The target is a bacterial cyclase.

Target sequence: MATAIIEHWLEDYDRWLKVYTEHGPARVAAGMAGATVNQDVNDPNHAYVIKKDADLAAFKAFMDNPELKELMQAAGVKDIRVHIIGEGSVHDG

Starting nanobody, numbered, like the target, sequentially along the chain shown: QVQLQESGGGLVQAGGSLRLSCAASGSISSLSFRTWYRQAPGKQREWVATMSPRGTKYYASSVEGRFTLSRDNAKNTVYLQMNSLKPEDTAVYYCNLFTPDDTYWGQGTQVTVSS

The two are predicted to dock like this:
Amino acid sequence: MATAIIEHWLEDYDRWLKVYTEHGPARVAAGMAGATVNQDVNDPNHAYVIKKDADLAAFKAFMDNPELKELMQAAGVKDIRVHIIGEGSVHDG
Amino acid sequence: QVQLQESGGGLVQAGGSLRLSCAASGSISSLSFRTWYRQAPGKQREWVATMSPRGTKYYASSVEGRFTLSRDNAKNTVYLQMNSLKPEDTAVYYCNLFTPDDTYWGQGTQVTVSS
Repeated sequence: MATAIIEHWLEDYDRWLKVYTEHGPARVAAGMAGATVNQDVNDPNHAYVIKKDADLAAFKAFMDNPELKELMQAAGVKDIRVHIIGEGSVHDG
Repeated sequence: QVQLQESGGGLVQAGGSLRLSCAASGSISSLSFRTWYRQAPGKQREWVATMSPRGTKYYASSVEGRFTLSRDNAKNTVYLQMNSLKPEDTAVYYCNLFTPDDTYWGQGTQVTVSS
């Protein structure tokens, strides 16, 4: 299990968010539900989709789907950057 | 513009079957997803099943194995075959069509499953 962080650079956040929301069933079916959508505080068209406890094989299969790539392009996704990071720890202070 | 027309709802006894239809008319994008939702009285609307543009079928866990999607591209129609119906399947069923540009809803069709 890992945390996946997918940076998105978008033409229009609100238009993209509508498509992202409607595509929810595909994420549920792929085991990719429950991610948060987080906007950069200075750029509303720069968003971070964060999925904790991702199964990496399921994540790779979901992200490699040509239909998702077509949908992202049509939704105005200009670029993405994927980060795969380990489980976090809590430290005082 | 797209218009959606549901049909096939009705009253059926538990264990029975119904087939819902959702016919779409107008200018339909090749990148359209066709989805069924349902809403029982006093409950939030619940996802049931989705057909992707390329024909991949997704089902909610509560209906998988009992409900089957199919489509007739010549008629721009998707079907939901509902078998082994249970009283908890009672709801208004809505079809939905979404594209990157727009989302469309049908008016809904009532399905009532009696015990």

Every structure, contact and outcome below is computed; none has been measured in the laboratory.

### Trial 1: T50I/Y59R

This pair of changes in CDR2 is favored by the calculation, a clear predicted gain over the starting nanobody. In the start, the binder's T50 only grazes the target's P25, and Y59 has no lasting contact with the target. I50 now sits firmly against P25, while R59 still touches nothing steadily. Isoleucine is larger and more hydrophobic than threonine, which probably suits the nonpolar P25. Elsewhere, CDR3 gains two hydrogen bonds to the target's K18, one from the backbone of T99 and one from T103, while P53 loses much of its contact with E67. The contacts point to position 50, but the two changes come together, so the gain can't be assigned to either alone. Both are carried forward as the running best.

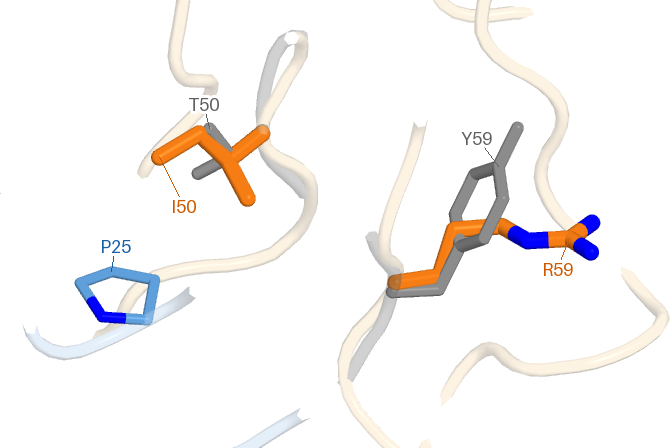
T50I/Y59R near the target's P25, with the old side chains gray, the new ones orange and the target's residues blue. Throughout, dashed lines are the polar contacts of just the one model drawn; the text follows the consensus of the predictions, so the two can differ.

### Trial 2: R54L/F98Y

The calculation strongly disfavors this combination of a CDR2 change and a CDR3 change. In the running best, the binder's R54 forms a salt bridge with the target's E70, and it also packs against E67 and makes a backbone hydrogen bond to it. F98 packs against E22 and H23. For the variant, the model settles on no reliable placement, so its new contacts can't be read. Leucine has no charge to pair with E70, which may account for part of the predicted loss, but the trial doesn't separate that from the effect of F98Y. The running best is unchanged.

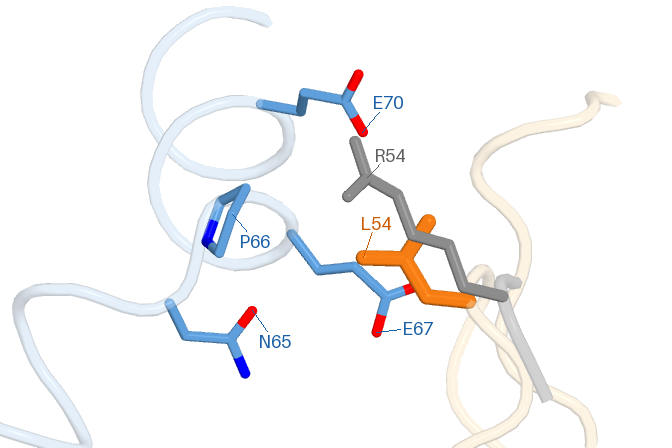
R54L laid onto the earlier design's pose, with the target's N65, P66, E67 and E70.

### Trial 3: D101Y

A large predicted loss follows from this single change in CDR3. The binder's D101 forms a salt bridge with the target's R15. Y101 can't replace it and makes only light contact with R15 and A74. The hydrogen bonds from T99 and T103 to K18 disappear as well. The likeliest reason is charge: an acidic side chain suits the basic R15, and tyrosine gives that up without gaining firm contact in return. D101 stays.

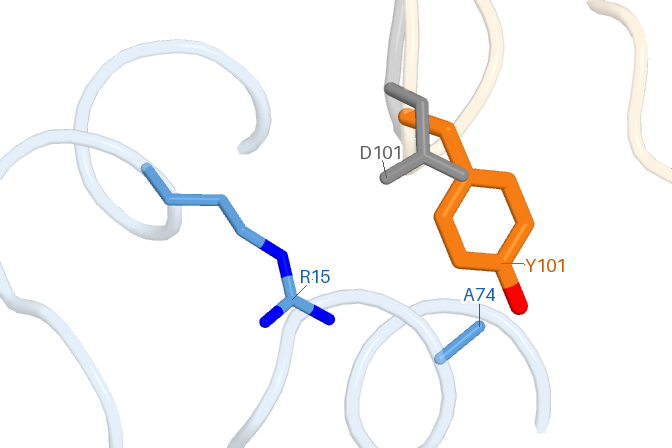
D101Y beside the target's R15 and A74.

### Trial 4: D101W

Tryptophan at the same position is also strongly disfavored by the calculation. Unlike the tyrosine of the previous trial, W101 packs properly against the target's A74. Even so, the salt bridge from D101 to R15 is gone, and so is the backbone hydrogen bond from T99 to K18. Added hydrophobic contact apparently doesn't make up for the missing negative charge. The running best keeps D101.

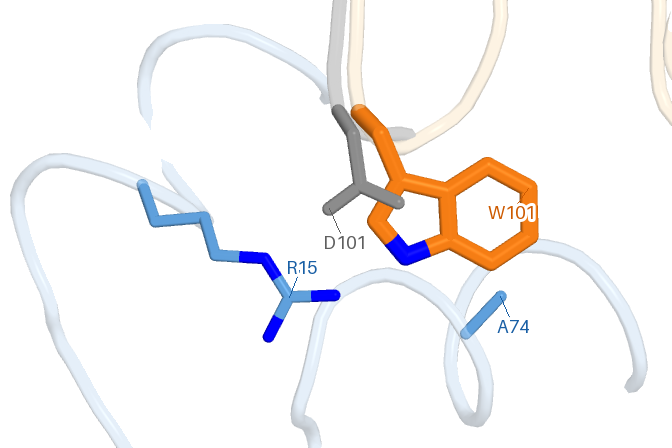
D101W beside the target's R15 and A74.

### Trial 5: P53S/Y58F

Together, these two CDR2 changes bring a large predicted loss. P53 touches the target's E67 only lightly in the running best, and S53 has no steady contact at all. Y58 packs against A29, and F58 covers both A29 and A26, which looks like an improvement at that spot. The visible damage lies in CDR3, where T99 and T103 both lose their hydrogen bonds to K18. The local contacts don't explain a loss of this size, and the pair leaves open which change matters more. Neither is kept.

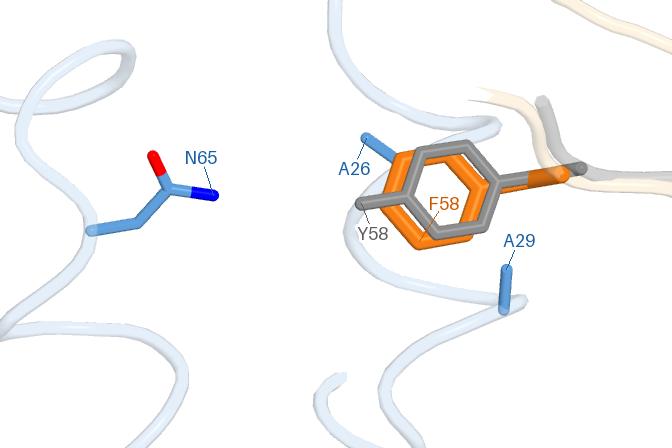
Y58F with the target's A26, A29 and N65.

### Trial 6: F33P

This change in CDR1 is strongly disfavored by the calculation. The binder's F33 lies against the target's H23 and L71. With proline there, the model no longer gives a placement that can be trusted, so there are no new contacts to compare. Proline is smaller and lacks the aromatic ring, so it probably can't fill the same space between H23 and L71. F33 remains in the running best.

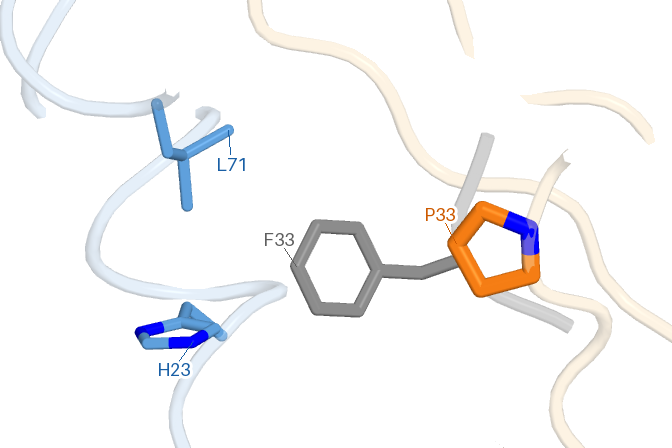
F33P laid onto the earlier design's pose, with the target's H23 and L71.

### Trial 7: P53A

Tested alone, alanine at position 53 gives a clear predicted loss, though not one of the largest. Its own contact hardly changes: P53 and A53 both touch the target's E67 only lightly. F33 even gains contact with E67. Against that, T99 and T103 lose their hydrogen bonds to K18, as they do in the P53S/Y58F trial. Those losses may contribute, but nothing at position 53 itself shows why the proline is preferred. P53 stays.

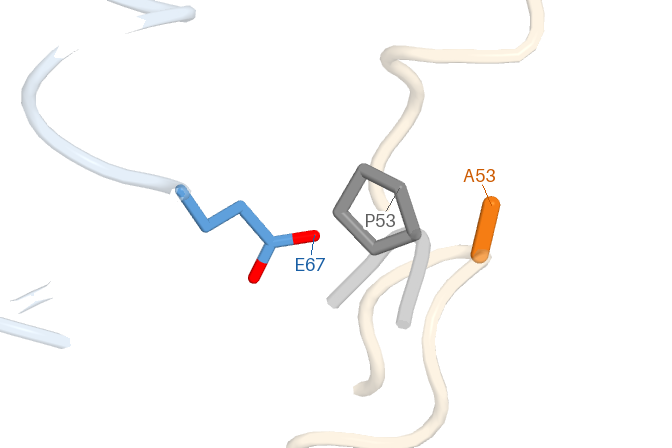
P53A beside the target's E67.

### Trial 8: R54H/P100Y

A large predicted loss meets this pair, which joins a CDR2 change to one in CDR3. R54 provides the salt bridge to the target's E70 and the contacts with E67, while P100 packs against L71 and A74. No dependable placement emerges for the variant. Histidine is usually less positively charged than arginine near neutral pH, so it may pair less well with E70. The part played by the much larger Y100 can't be separated from this. Both original residues are retained.

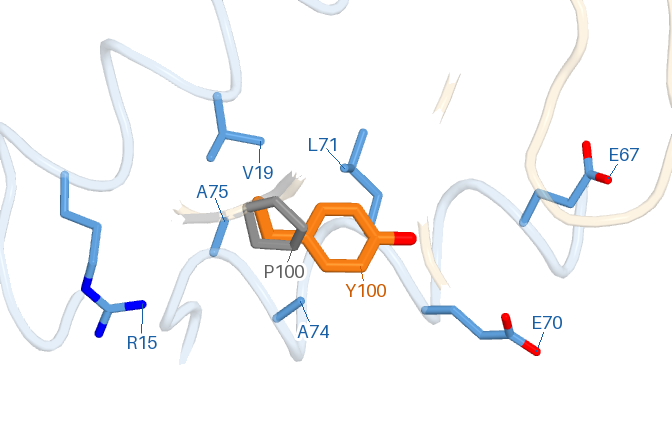
P100Y with the target's R15, V19, E67, E70, L71, A74 and A75.

### Trial 9: F98N

The calculation strongly disfavors asparagine here, even though it makes new polar contacts. F98, in CDR3, packs against the target's E22 and H23. N98 forms hydrogen bonds to K18 and E22 and still packs against E22, but it loses H23. Around it, F33, Y58 and P100 each pick up a contact, while W47 loses V28 and T103 loses its contacts with E22. The site seems to prefer a hydrophobic side chain over a polar one, even when the polar one finds hydrogen bonds. F98 is kept.

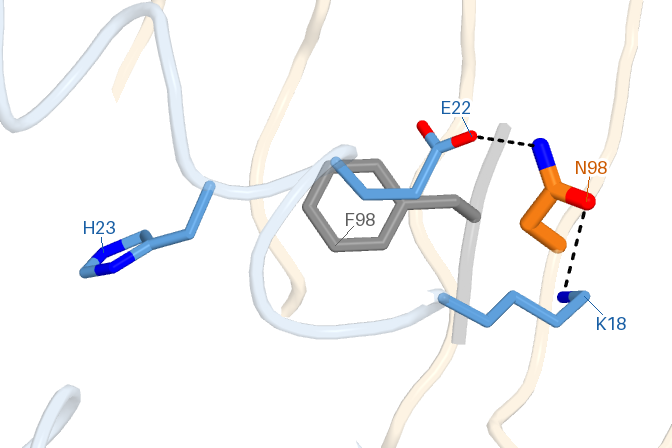
F98N with the target's K18, E22 and H23.

### Trial 10: P100M/T103Y

These two CDR3 changes produce a large predicted loss. P100 packs against the target's L71 and A74, and T103 forms hydrogen bonds to K18 and E22 while also packing against E22. The variant has no placement firm enough to show what replaces those contacts. Both new side chains are bulkier than the ones they replace, so crowding is a possible reason, but the trial can't say at which position. The running best is unchanged.

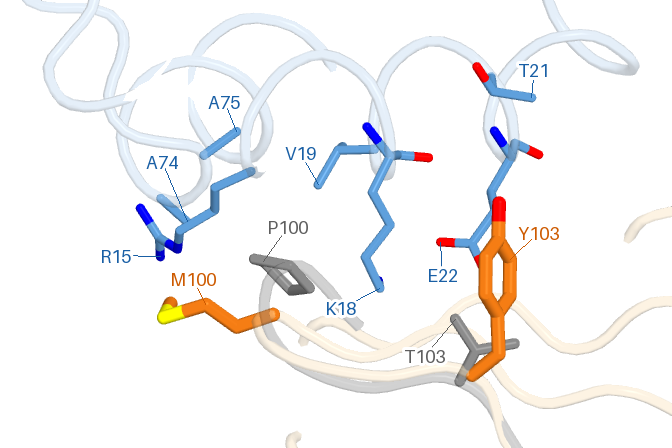
P100M/T103Y laid onto the earlier design's pose, with the target's R15, K18, V19, T21, E22, A74 and A75.

### Trial 11: S52N/F98H

This pair is strongly disfavored by the calculation. S52, in CDR2, makes a hydrogen bond to the target's E67, and F98 packs against E22 and H23. The model finds no convincing placement for the variant. Histidine keeps an aromatic ring but is more polar than phenylalanine, which again may fit this site poorly. S52N could be responsible too, since no trial tests it alone. Neither change is adopted.

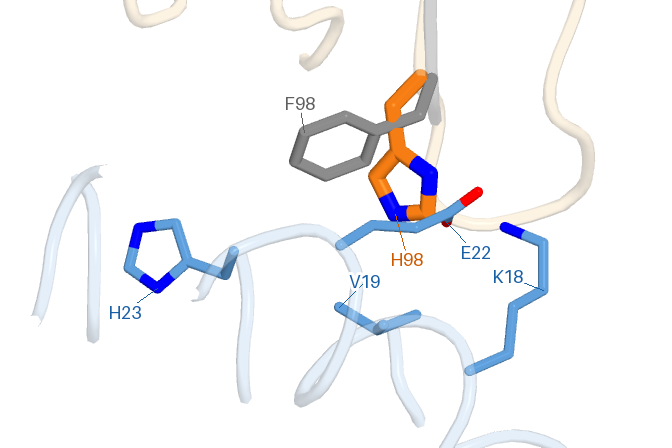
F98H laid onto the earlier design's pose, with the target's K18, V19, E22 and H23.

### Trial 12: P100V

Valine at position 100 is favored by the calculation, a clear predicted gain. P100 rests against the target's L71 and A74. V100 shifts the contact to R15, V19, A74 and A75, and its backbone forms a hydrogen bond to K18. A compact hydrophobic side chain seems well matched to V19 and the two alanines. This is a single change, so the gain belongs to it, and V100 joins the running best.

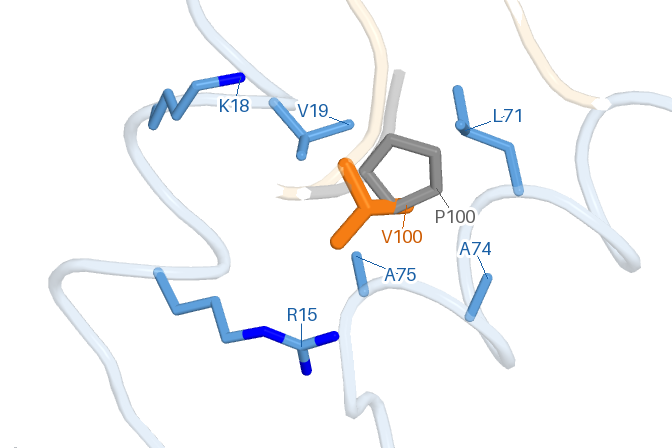
P100V with the target's R15, K18, V19, L71, A74 and A75.

### Trial 13: V100Y/D101F

The outcome is a large predicted loss for these neighboring CDR3 changes. V100 packs against the target's R15, V19, A74 and A75 and holds K18 through its backbone, while D101 forms the salt bridge with R15. The variant's placement is too uncertain to show any new contacts. Phenylalanine has no charge to offer R15, in line with the tyrosine and tryptophan trials at position 101. Y100 may add to the harm, but its share is unknown. V100 and D101 stay.

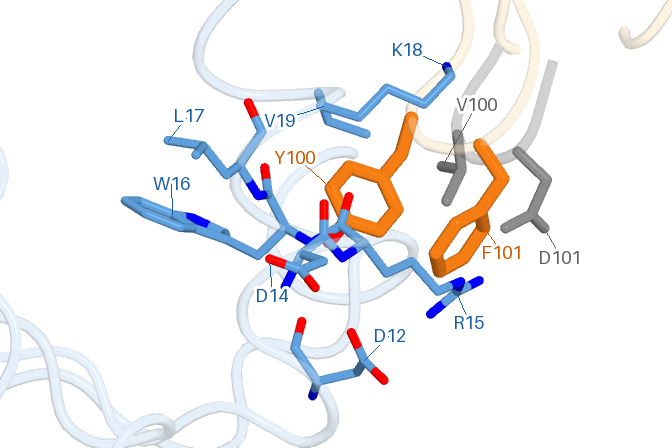
V100Y/D101F laid onto the earlier design's pose, with the target's D12, D14, R15, W16, L17, K18 and V19.

### Trial 14: V100W

Tryptophan alone at position 100 is strongly disfavored by the calculation. The valine it replaces makes close contact with the target's R15, V19, A74 and A75, along with its backbone hydrogen bond to K18. Those contacts can't be traced in the variant, whose placement is unreliable. Tryptophan is far larger than valine, and the space beside V19 and the alanines is probably too small for it. The running best keeps V100.

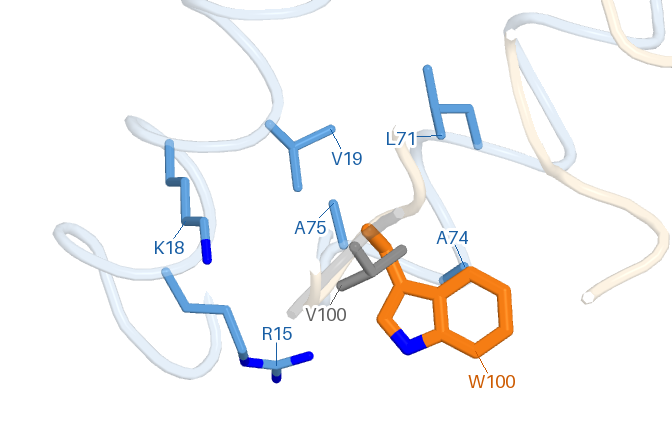
V100W with the target's R15, K18, V19, L71, A74 and A75.

### Trial 15: L31Y/V100L

A large predicted loss results when CDR1 and CDR3 change together here. L31 packs against the target's E70 and L71, and V100 has the contacts described above. Once more, the model offers no trustworthy placement. Leucine is only slightly larger than valine, and tyrosine is bulkier and more polar than leucine, but the trial can't tell which substitution does the damage. Both are left out.

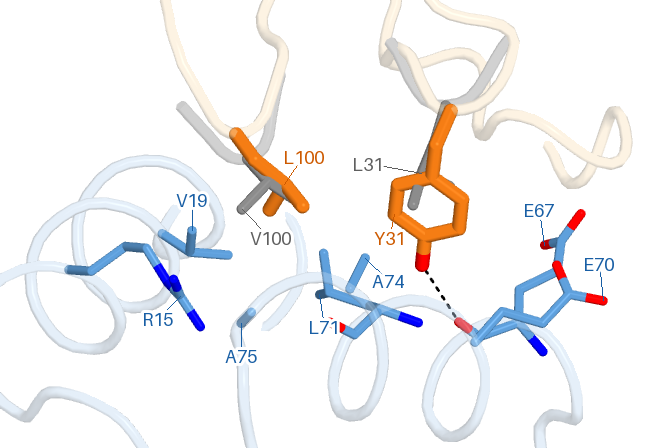
L31Y/V100L with the target's R15, V19, E67, E70, L71, A74 and A75.

### Trial 16: T99P

Proline at position 99 is strongly disfavored by the calculation, despite new packing. T99 gives a backbone hydrogen bond to the target's K18. P99 instead packs against V19, L71 and A74, while R54 gains contact with P66 and F98 with L71. The price is the backbone hydrogen bonds to K18 from both position 99 and V100, plus the contacts of L31 with E70 and W47 with V28. Proline restricts the backbone, which may disturb how CDR3 meets K18. T99 stays.

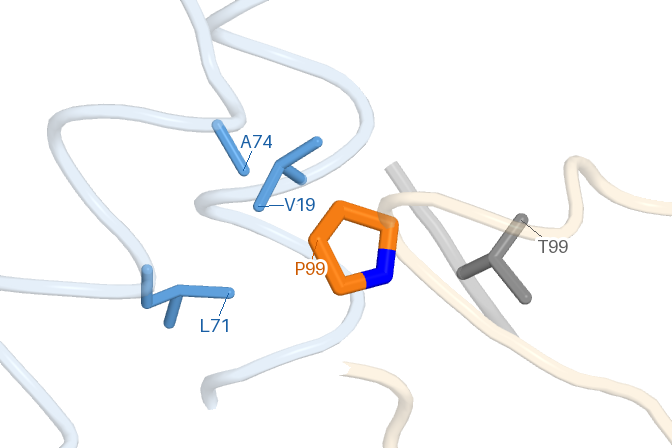
T99P with the target's V19, L71 and A74.

### Trial 17: I50F

The calculation favors phenylalanine at position 50, with a clear predicted gain. I50 packs against the target's P25 alone. F50 keeps that contact and adds H23 and A26, and R54 gains contact with P66. The larger aromatic side chain probably covers more of this mostly nonpolar patch. The change is made alone and becomes part of the running best.

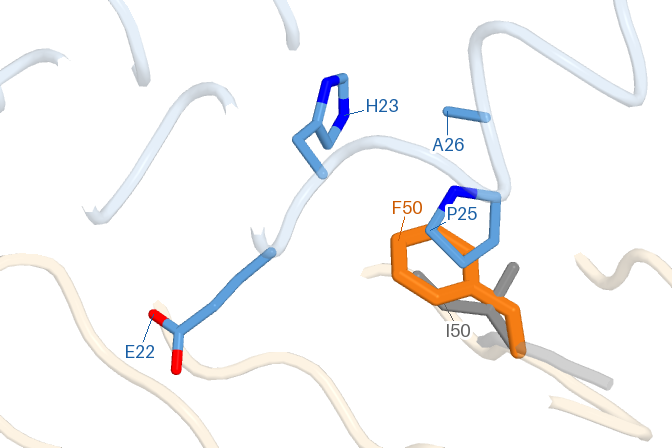
I50F with the target's E22, H23, P25 and A26.

### The overall best design

The running best after I50F is the best design overall. It differs from the start by T50F, Y59R and P100V, and its predicted gain over the start is large.

Best design: QVQLQESGGGLVQAGGSLRLSCAASGSISSLSFRTWYRQAPGKQREWVAFMSPRGTKYRASSVEGRFTLSRDNAKNTVYLQMNSLKPEDTAVYYCNLFTVDDTYWGQGTQVTVSS

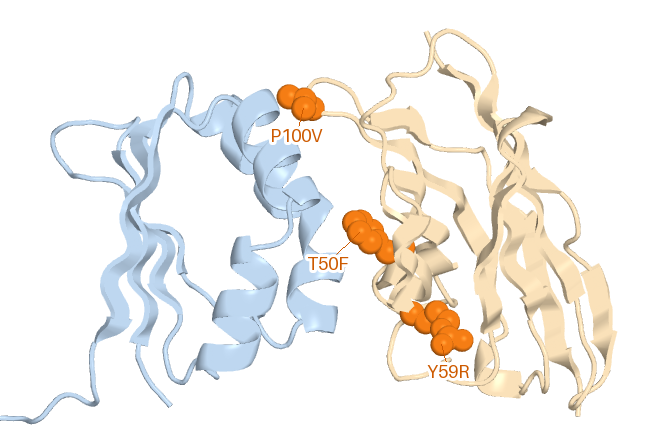
The whole final complex, with the target pale blue, the binder pale orange and the side chains that differ from the start shown as orange spheres.

### What this target wants from a binder

The predictions favor a binder that combines hydrophobic contact with well-placed charges. Position 50 is best filled by a large hydrophobic side chain: phenylalanine reaches H23, P25 and A26 and is preferred to isoleucine. F33 covers H23 and L71, and proline is a poor substitute. F98 packs against E22 and H23, and asparagine fails there even with new hydrogen bonds. Tyrosine and histidine also appear only in losing designs, though each comes with a second change.

Position 100 calls for something compact and hydrophobic. Valine is preferred to proline, and tryptophan is clearly disfavored. Tyrosine, methionine and leucine are less certain, because each is tried only alongside another change.

Charge matters most clearly at D101, which pairs with R15; every uncharged aromatic tried there loses, two of them as single changes. R54 pairs with E70 and is worth keeping, though leucine and histidine are tested only in pairs. T99 should not become proline, and the backbone of this part of CDR3 is best left able to hold K18. P53 is also worth keeping, although its contacts don't show why.

S52, T103, L31 and Y58 all make contacts in the best design, but they are changed only in pairs, so the case for leaving them alone is weaker. R59 has no steady contact, and its value remains untested on its own. Above all, the predictions warn against trading the charge at D101 for hydrophobic bulk, or the hydrophobic ring at F98 for polarity.